Mutations in a minibinder against a DUF5915 domain-containing protein

The binder covers the exposed edge of a β-strand on the target, a DUF5915 domain-containing protein from Actinomycetes, together with nearby loops and a short helical turn. All structures and effects on binding described here come from computational prediction, not from laboratory tests.

Target sequence: MASEAGATLALDLDLTPELRRAGLARDAIRLIQETRKNSGLEATDRIRLRYQPHREEAARALVEHRTLVADEVLATDCAEGTPTWPDAESFTDEPLGLTFGSAAHEVLAPGPERAPG

Starting binder sequence (74 residues): GPSSLVIYADIENDELVVEEDGRTLRIPEIEGVLQIRVRPRKVTMYIYREEERERIRKALEEFGLKPEIFVVPQ

Modelled complex:
């Protein structure tokens, strides 16, 4: 905000609600990518994803940015809810206010174990 | 089989909440958690207070889970 002397430039560093929600979506992407890596998935593996917000702001963020999140984490089946897959892993991050559940899209039977990534 | 297992902190009430298929466990006097990871029955949890560790572990085991709890520095 430039106001006092007319020659002073000041930046408004307060986040708008929209910017906060976009940031939440990016944080969700980062956490899901970490979960993929910790589960031994390769960068190109696809997943199935469910998410459960515990706060309204997180819920709105996922409504607004679900497609971006799904595309970035290679989720071919992405919806709000609880995972029903027997091999699902879940992750709750309390600062973000979200729980994610995911399972590999195409690994339903025993097979060679993937190398840790 | 499939289950609807959710574990989270209710920060307004200082409780850890576990919900699975209509069952609810509330562990009182928990001053927050940082992160919780569930791999079907294994629960990896990062908490803030060492004195809460054994009470959480026992409650989760009695609920049928396999907890591994880490205390993080603040």
């Amino acid at each position: 905000m430039a106001s006092e002397a007319g020659a002073t430039l000041a930046l408004d560093l307060d986040l708008t609600p929209e910017l906060r929600r976009a940031g939440l979506a990016r944080d969700a992407i980062r956490l899901i990518q970490e979960t993929r890596k910790n589960s031994g998935l390769e960068a190109t593996d696809r997943i199935r994803l469910r998410y459960q917000p515990h706060r309204e702001e997180a819920a709105r963020a996922l409504v607004e940015h679900r497609t971006l999140v799904a595309d970035e984490v290679l989720a071919t089946d992405c919806a709000e809810g609880t995972p029903t897959w027997p091999d699902a892993e879940s992750f709750t991050d309390e600062p973000l206010g979200l729980t994610f559940g995911s399972a590999a899209h195409e690994v339903l039977a025993p097979g060679p174990e993937r190398a840790p990534g | 089989g499939p289950s609807s297992l959710v574990i989270y902190a209710d920060i307004e009430n200082d409780e850890l909440v576990v919900e699975e298929d209509g069952r609810t466990l509330r562990i009182p006097e928990i001053e927050g958690v940082l992160q919780i990871r569930v791999r079907p029955r294994k629960v990896t949890m990062y908490i803030y207070r060492e004195e809460e560790r054994e009470r959480i572990r026992k409650a989760l085991e009695e609920f049928g889970l396999k907890p591994e709890i880490f205390v993080v520095p603040q």

The starting binder lays its fourth strand along the target's edge, with backbone hydrogen bonds from binder L34, I36 and V38 to target E94, T92 and S90, respectively. Between them, binder Q35 and R37 lie against target F91. The binder's first strand and N-terminal loop extend the footprint to target H54, T82 and T84. Each round mutates one binder residue in the reference, the best design so far, and is judged against that reference.

Round 1. Variant P28->F gives a predicted loss of affinity. Binder P28, in the third strand, has no sustained contact with the target, and the variant cannot be placed reliably. Proline restricts the backbone, so its replacement may disturb the local fold, but the contacts offer no explanation.

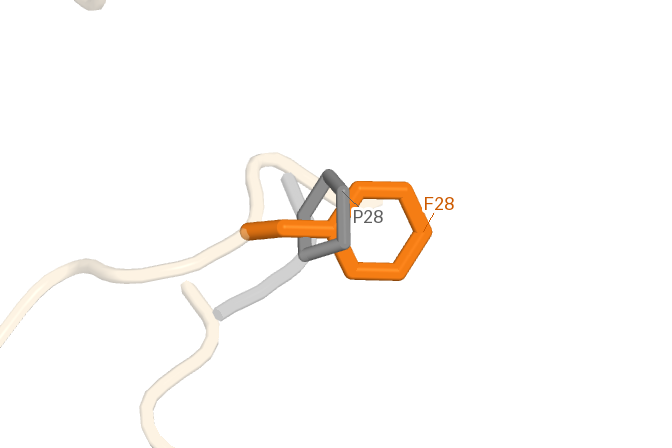
P28->F, with no target residue near enough to draw; close-ups show the old side chain in gray, the new one in orange and target residues in blue. These views use one predicted model apiece and draw its polar contacts as dashes; the discussion ignores those that don't recur across predictions.

Round 2. For this binder, E19->F is predicted to hinder binding. Binder E19, in the second strand, makes no lasting contact with the target. With an aromatic ring in place of its charge, the binding mode becomes uncertain, leaving the cause unresolved.

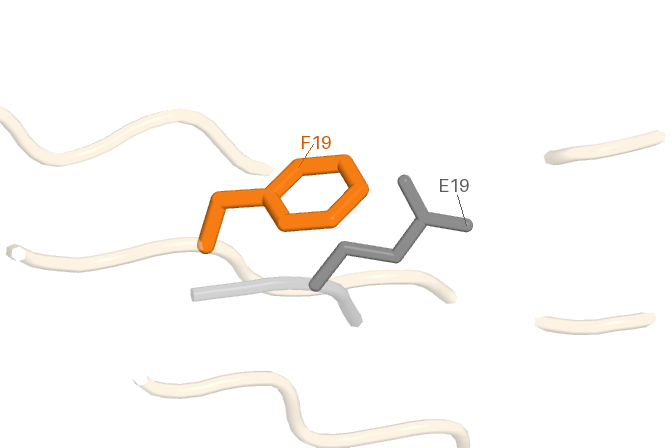
E19->F, with no target residue within drawing range.

Round 3. On this prediction, I36->A would make binding weaker. Binder I36 pairs its backbone with target T92 and rests its side chain against the same residue. The alanine variant has no dependable docked structure. A lone methyl group probably covers too little of the threonine, and alanine also favors strands less than isoleucine does.

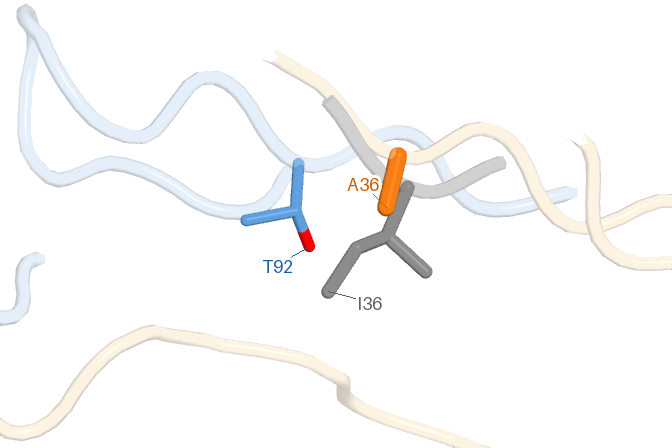
I36->A beside target T92.

Round 4. The modelled outcome of I36->Y for engagement of the target is a loss. Again the arrangement of the complex is uncertain. Tyrosine may be too bulky for the space isoleucine fills beside target T92, which suggests that fit matters more here than added surface.

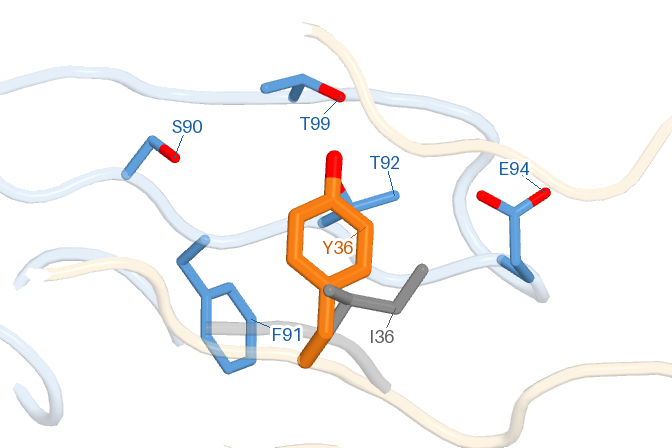
I36->Y laid onto the earlier pose, with target S90, F91, T92, E94 and T99.

Round 5. Variant S4->N is probably indistinguishable from the reference in predicted affinity. Binder S4, in the N-terminal loop, touches target T82. Exchanging one small polar residue for another is mild, although the variant's placement is too doubtful to show whether that contact survives. The reference is unchanged.

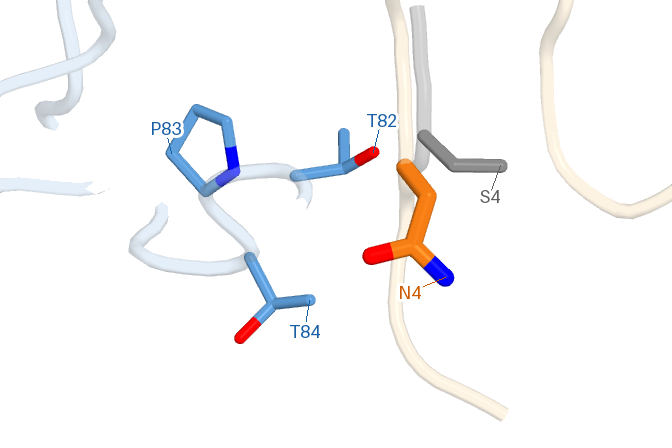
S4->N near target T82, P83 and T84.

Round 6. With I36->V in place, the binder is predicted to underperform the reference. Valine keeps the β-branching that suits a strand and lacks only one carbon, yet no trustworthy complex emerges. With the alanine and tyrosine results, this suggests that the site beside target T92 needs isoleucine's particular size and shape.

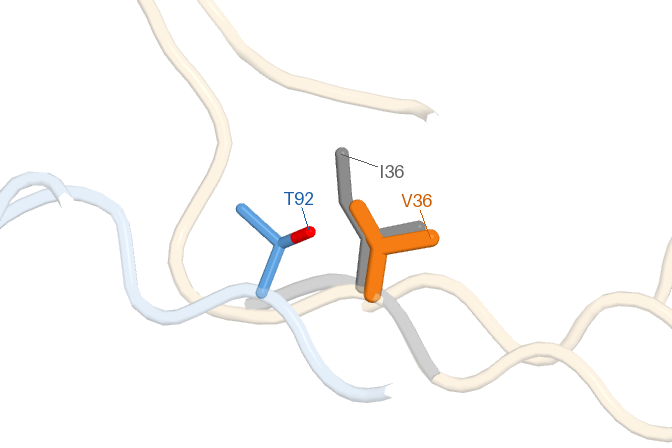
I36->V next to target T92.

Round 7. Variant V38->P lowers predicted affinity. Binder V38 pairs with the backbone of target S90, whereas the proline variant has no well-defined position on the target. Proline lacks an amide hydrogen and fits regular strands poorly, so it probably disrupts this end of the pairing.

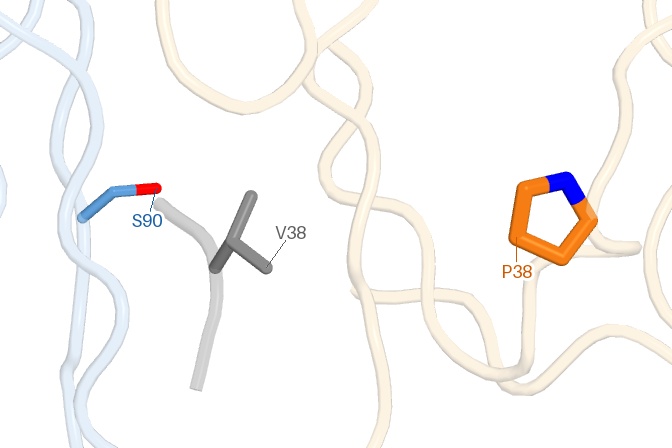
V38->P superimposed on the earlier pose, with target S90.

Round 8. For this binder, L25->R is predicted to help binding greatly. Neither leucine nor arginine at this third-strand position holds a contact with the target, and binder S4 loses its contact with target T82, so the contacts do not explain the gain. Added positive charge may suit this acidic target, or arginine may influence the binder's own fold. The variant becomes the reference.

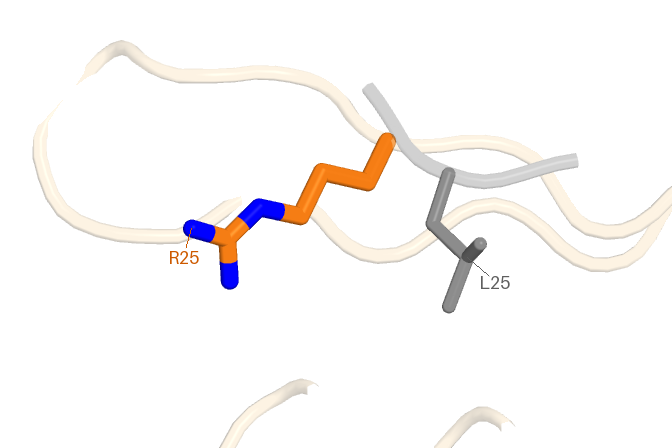
L25->R, with no target residue close enough to show.

Round 9. On this prediction, E19->F would make binding much weaker than in the new reference. Binder E19 now grazes target Q52. Phenylalanine lies against target T82 instead, while binder I36 loses its packing against target T92. The ring may gain a peripheral contact at the expense of a central one.

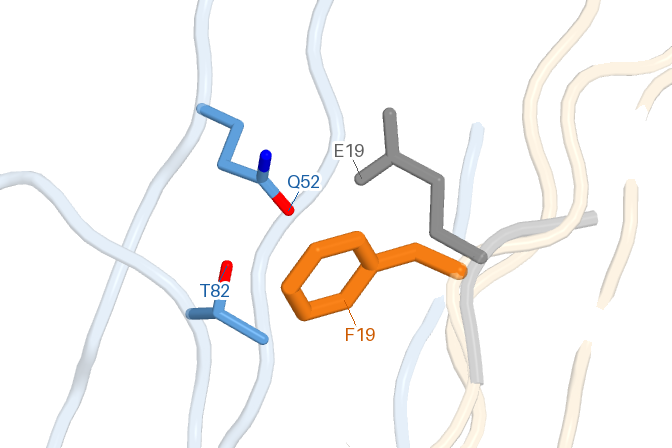
E19->F with target Q52 and T82.

Round 10. The computed outcome of L34->R for engagement of the target is a large loss. Binder L34 pairs with the backbone of target E94 and sits against target P95. The arginine variant cannot be positioned with confidence. A long, charged side chain is plausibly a poorer partner than leucine for the nonpolar proline ring.

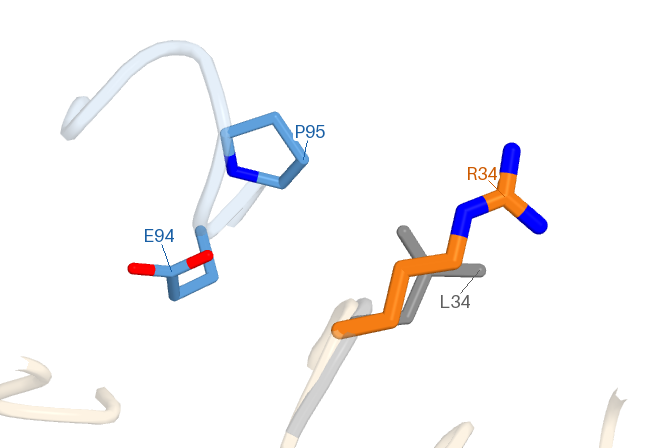
L34->R overlaid on the earlier pose, with target E94 and P95.

Round 11. Variant L5->H is predicted to bind probably more loosely than the reference. Both residues at this first-strand position make a backbone hydrogen bond to target S90, so the contacts do not account for the difference. The more polar histidine may pack less well within the binder.

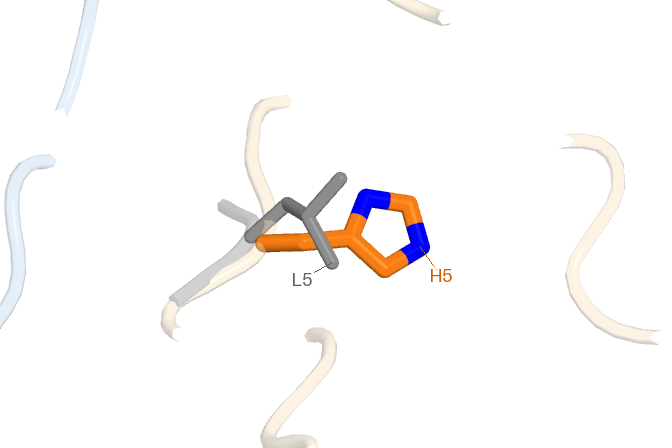
L5->H, with no target residue drawn.

Round 12. With E29->K in place, the binder is predicted to outbind the reference. This loop position has no persistent target contact before or after the mutation. Reversing its charge may ease long-range repulsion from acidic target residues such as D93 and E94, though no contact confirms this. The mutation joins L25->R in the reference.

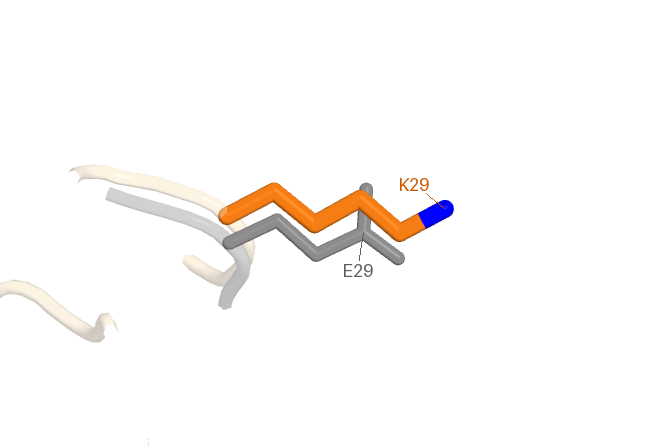
E29->K, with no target residue near enough to appear.

Round 13. Variant Y8->S gives a large predicted loss of affinity. Binder Y8, in the first strand, rests against target H54, whereas serine only brushes target H54, T92 and T99. A new contact between binder V6 and target P83 does not compensate. The tyrosine ring probably supplies a broad surface for the histidine that serine cannot replace.

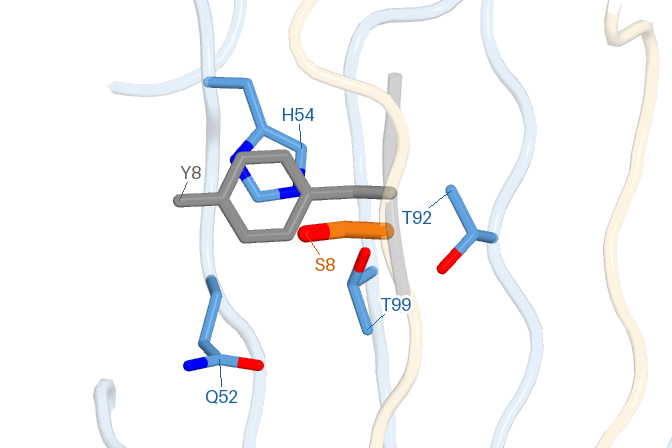
Y8->S among target Q52, H54, T92 and T99.

Round 14. For this binder, R39->K is predicted to help binding. Binder R39, at the end of the fourth strand, lies against target E89 and forms a salt bridge with it. Lysine keeps the packing without the bridge, and binder I11 gains a contact with target R55. The benefit may come from a small adjustment across the interface, for which the bridge appears dispensable. The mutation is carried into the reference.

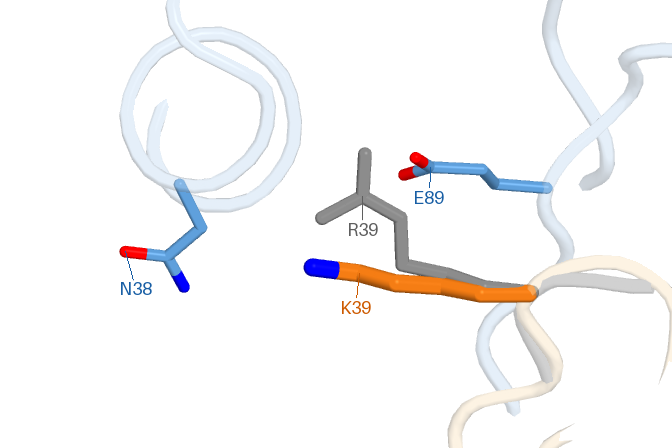
R39->K with target N38 and E89.

Round 15. On this prediction, L34->R would make binding much weaker than in the updated reference. Arginine retains leucine's backbone pairing with target E94 and contact with target P95, but the binder shifts. Binder I11 reaches target H54, and binder K29 forms a salt bridge with target E94. Meanwhile, binder P2 and V6 leave target T84 and T99, and binder I7 loses its backbone hydrogen bond to target T92. Accommodating arginine seems to pull the first strand out of place.

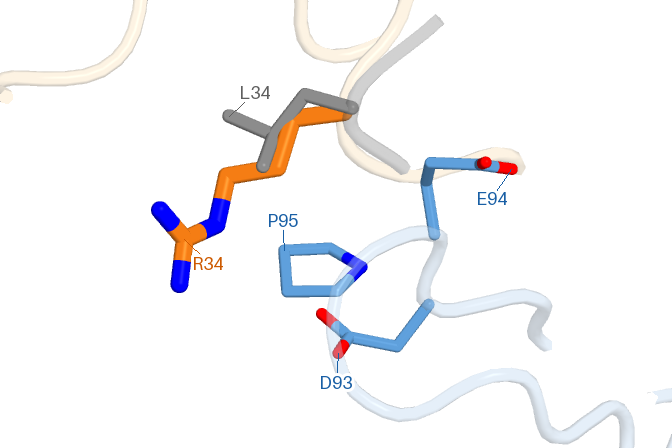
L34->R beside target D93, E94 and P95.

Round 16. The modelled outcome of E19->F on the current reference is a large loss of engagement. Phenylalanine again trades a glancing contact with target Q52 for packing against target T82. Binder P2 moves from target T84 to P86, binder V6 moves from target T99 to P83, and binder Y8 gains target T92. The ring appears to rearrange its surroundings unfavorably, and it lowers predicted affinity on all three backgrounds.

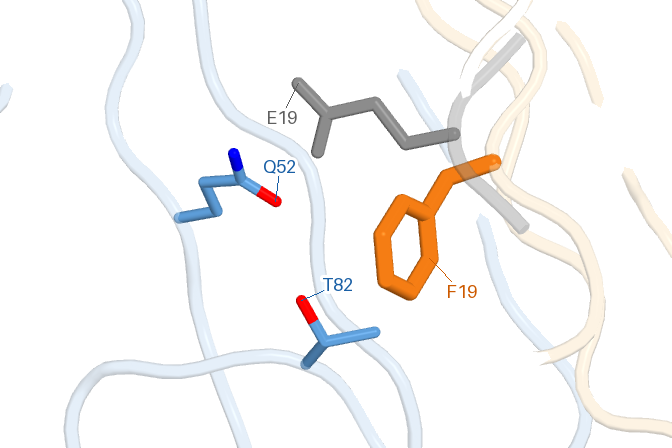
E19->F near target Q52 and T82.

Round 17. Variant Q35->R is probably far looser than the reference, according to the prediction. Binder Q35 lies against target F91 and D93 and hydrogen-bonds to D93. Arginine forms a salt bridge with D93 but gives up the packing. Binder K39 gains a salt bridge with target E89, while binder R37 loses a hydrogen bond to target T35. The close fit of glutamine seems worth more than these charge pairs, which must compete with water.

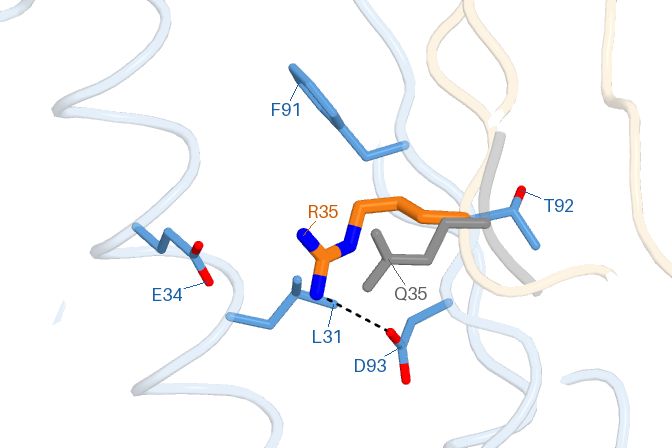
Q35->R with target L31, E34, F91, T92 and D93.

Round 18. With I56->V in place, the binder is predicted to fall far short of the reference. Binder I56, in the first helix, has no regular contact with the target, and the variant's binding mode is unresolved. The smaller valine may weaken the binder's core or helix, but interface contacts cannot establish this.

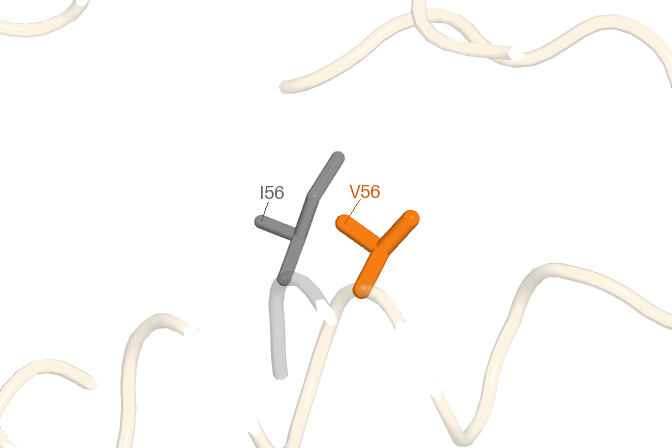
I56->V laid onto the earlier pose, with no target residue in drawing range.

The best design overall is the reference from round 14, carrying L25->R, E29->K and R39->K. It is predicted to bind far better than the starting design, and its interface is modelled with confidence.

Final binder sequence: GPSSLVIYADIENDELVVEEDGRTRRIPKIEGVLQIRVKPRKVTMYIYREEERERIRKALEEFGLKPEIFVVPQ

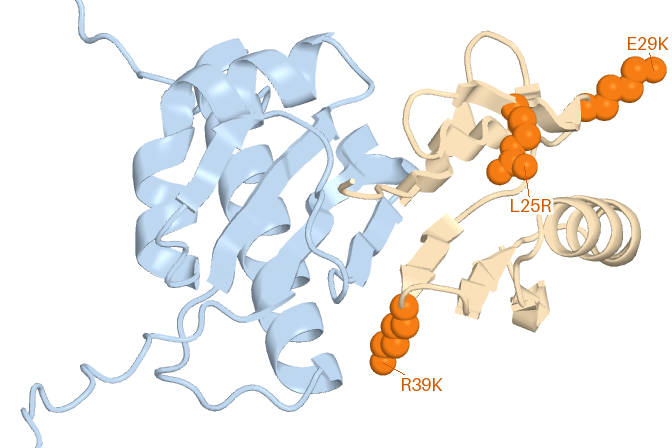
The final complex, with the target in pale blue, the binder in pale orange and side chains that differ from the start as orange spheres.

The predictions favor a binder strand that pairs with target S90, T92 and E94 and carries closely fitting side chains. These are nonpolar L34 against target P95, neutral polar Q35 against target F91 and D93, isoleucine at position 36 against target T92, and a residue capable of strand pairing at position 38. Lysine is preferred to arginine at position 39, beside target E89. On the first strand, the predictions favor aromatic Y8 against target H54 and leucine over histidine at position 5. Binder R37, I7, I11, V6 and P2 complete the modelled interface, although their side chains are untested.

Away from the interface, the predictions favor positive residues at binder positions 25 and 29, and retention of P28 and I56. They disfavor arginine at 34 or 35, smaller or bulkier residues at 36, proline at 38, serine at 8 and phenylalanine at 19. On this target, new salt bridges or peripheral contacts are not expected to repay a disturbed fit along the paired strands.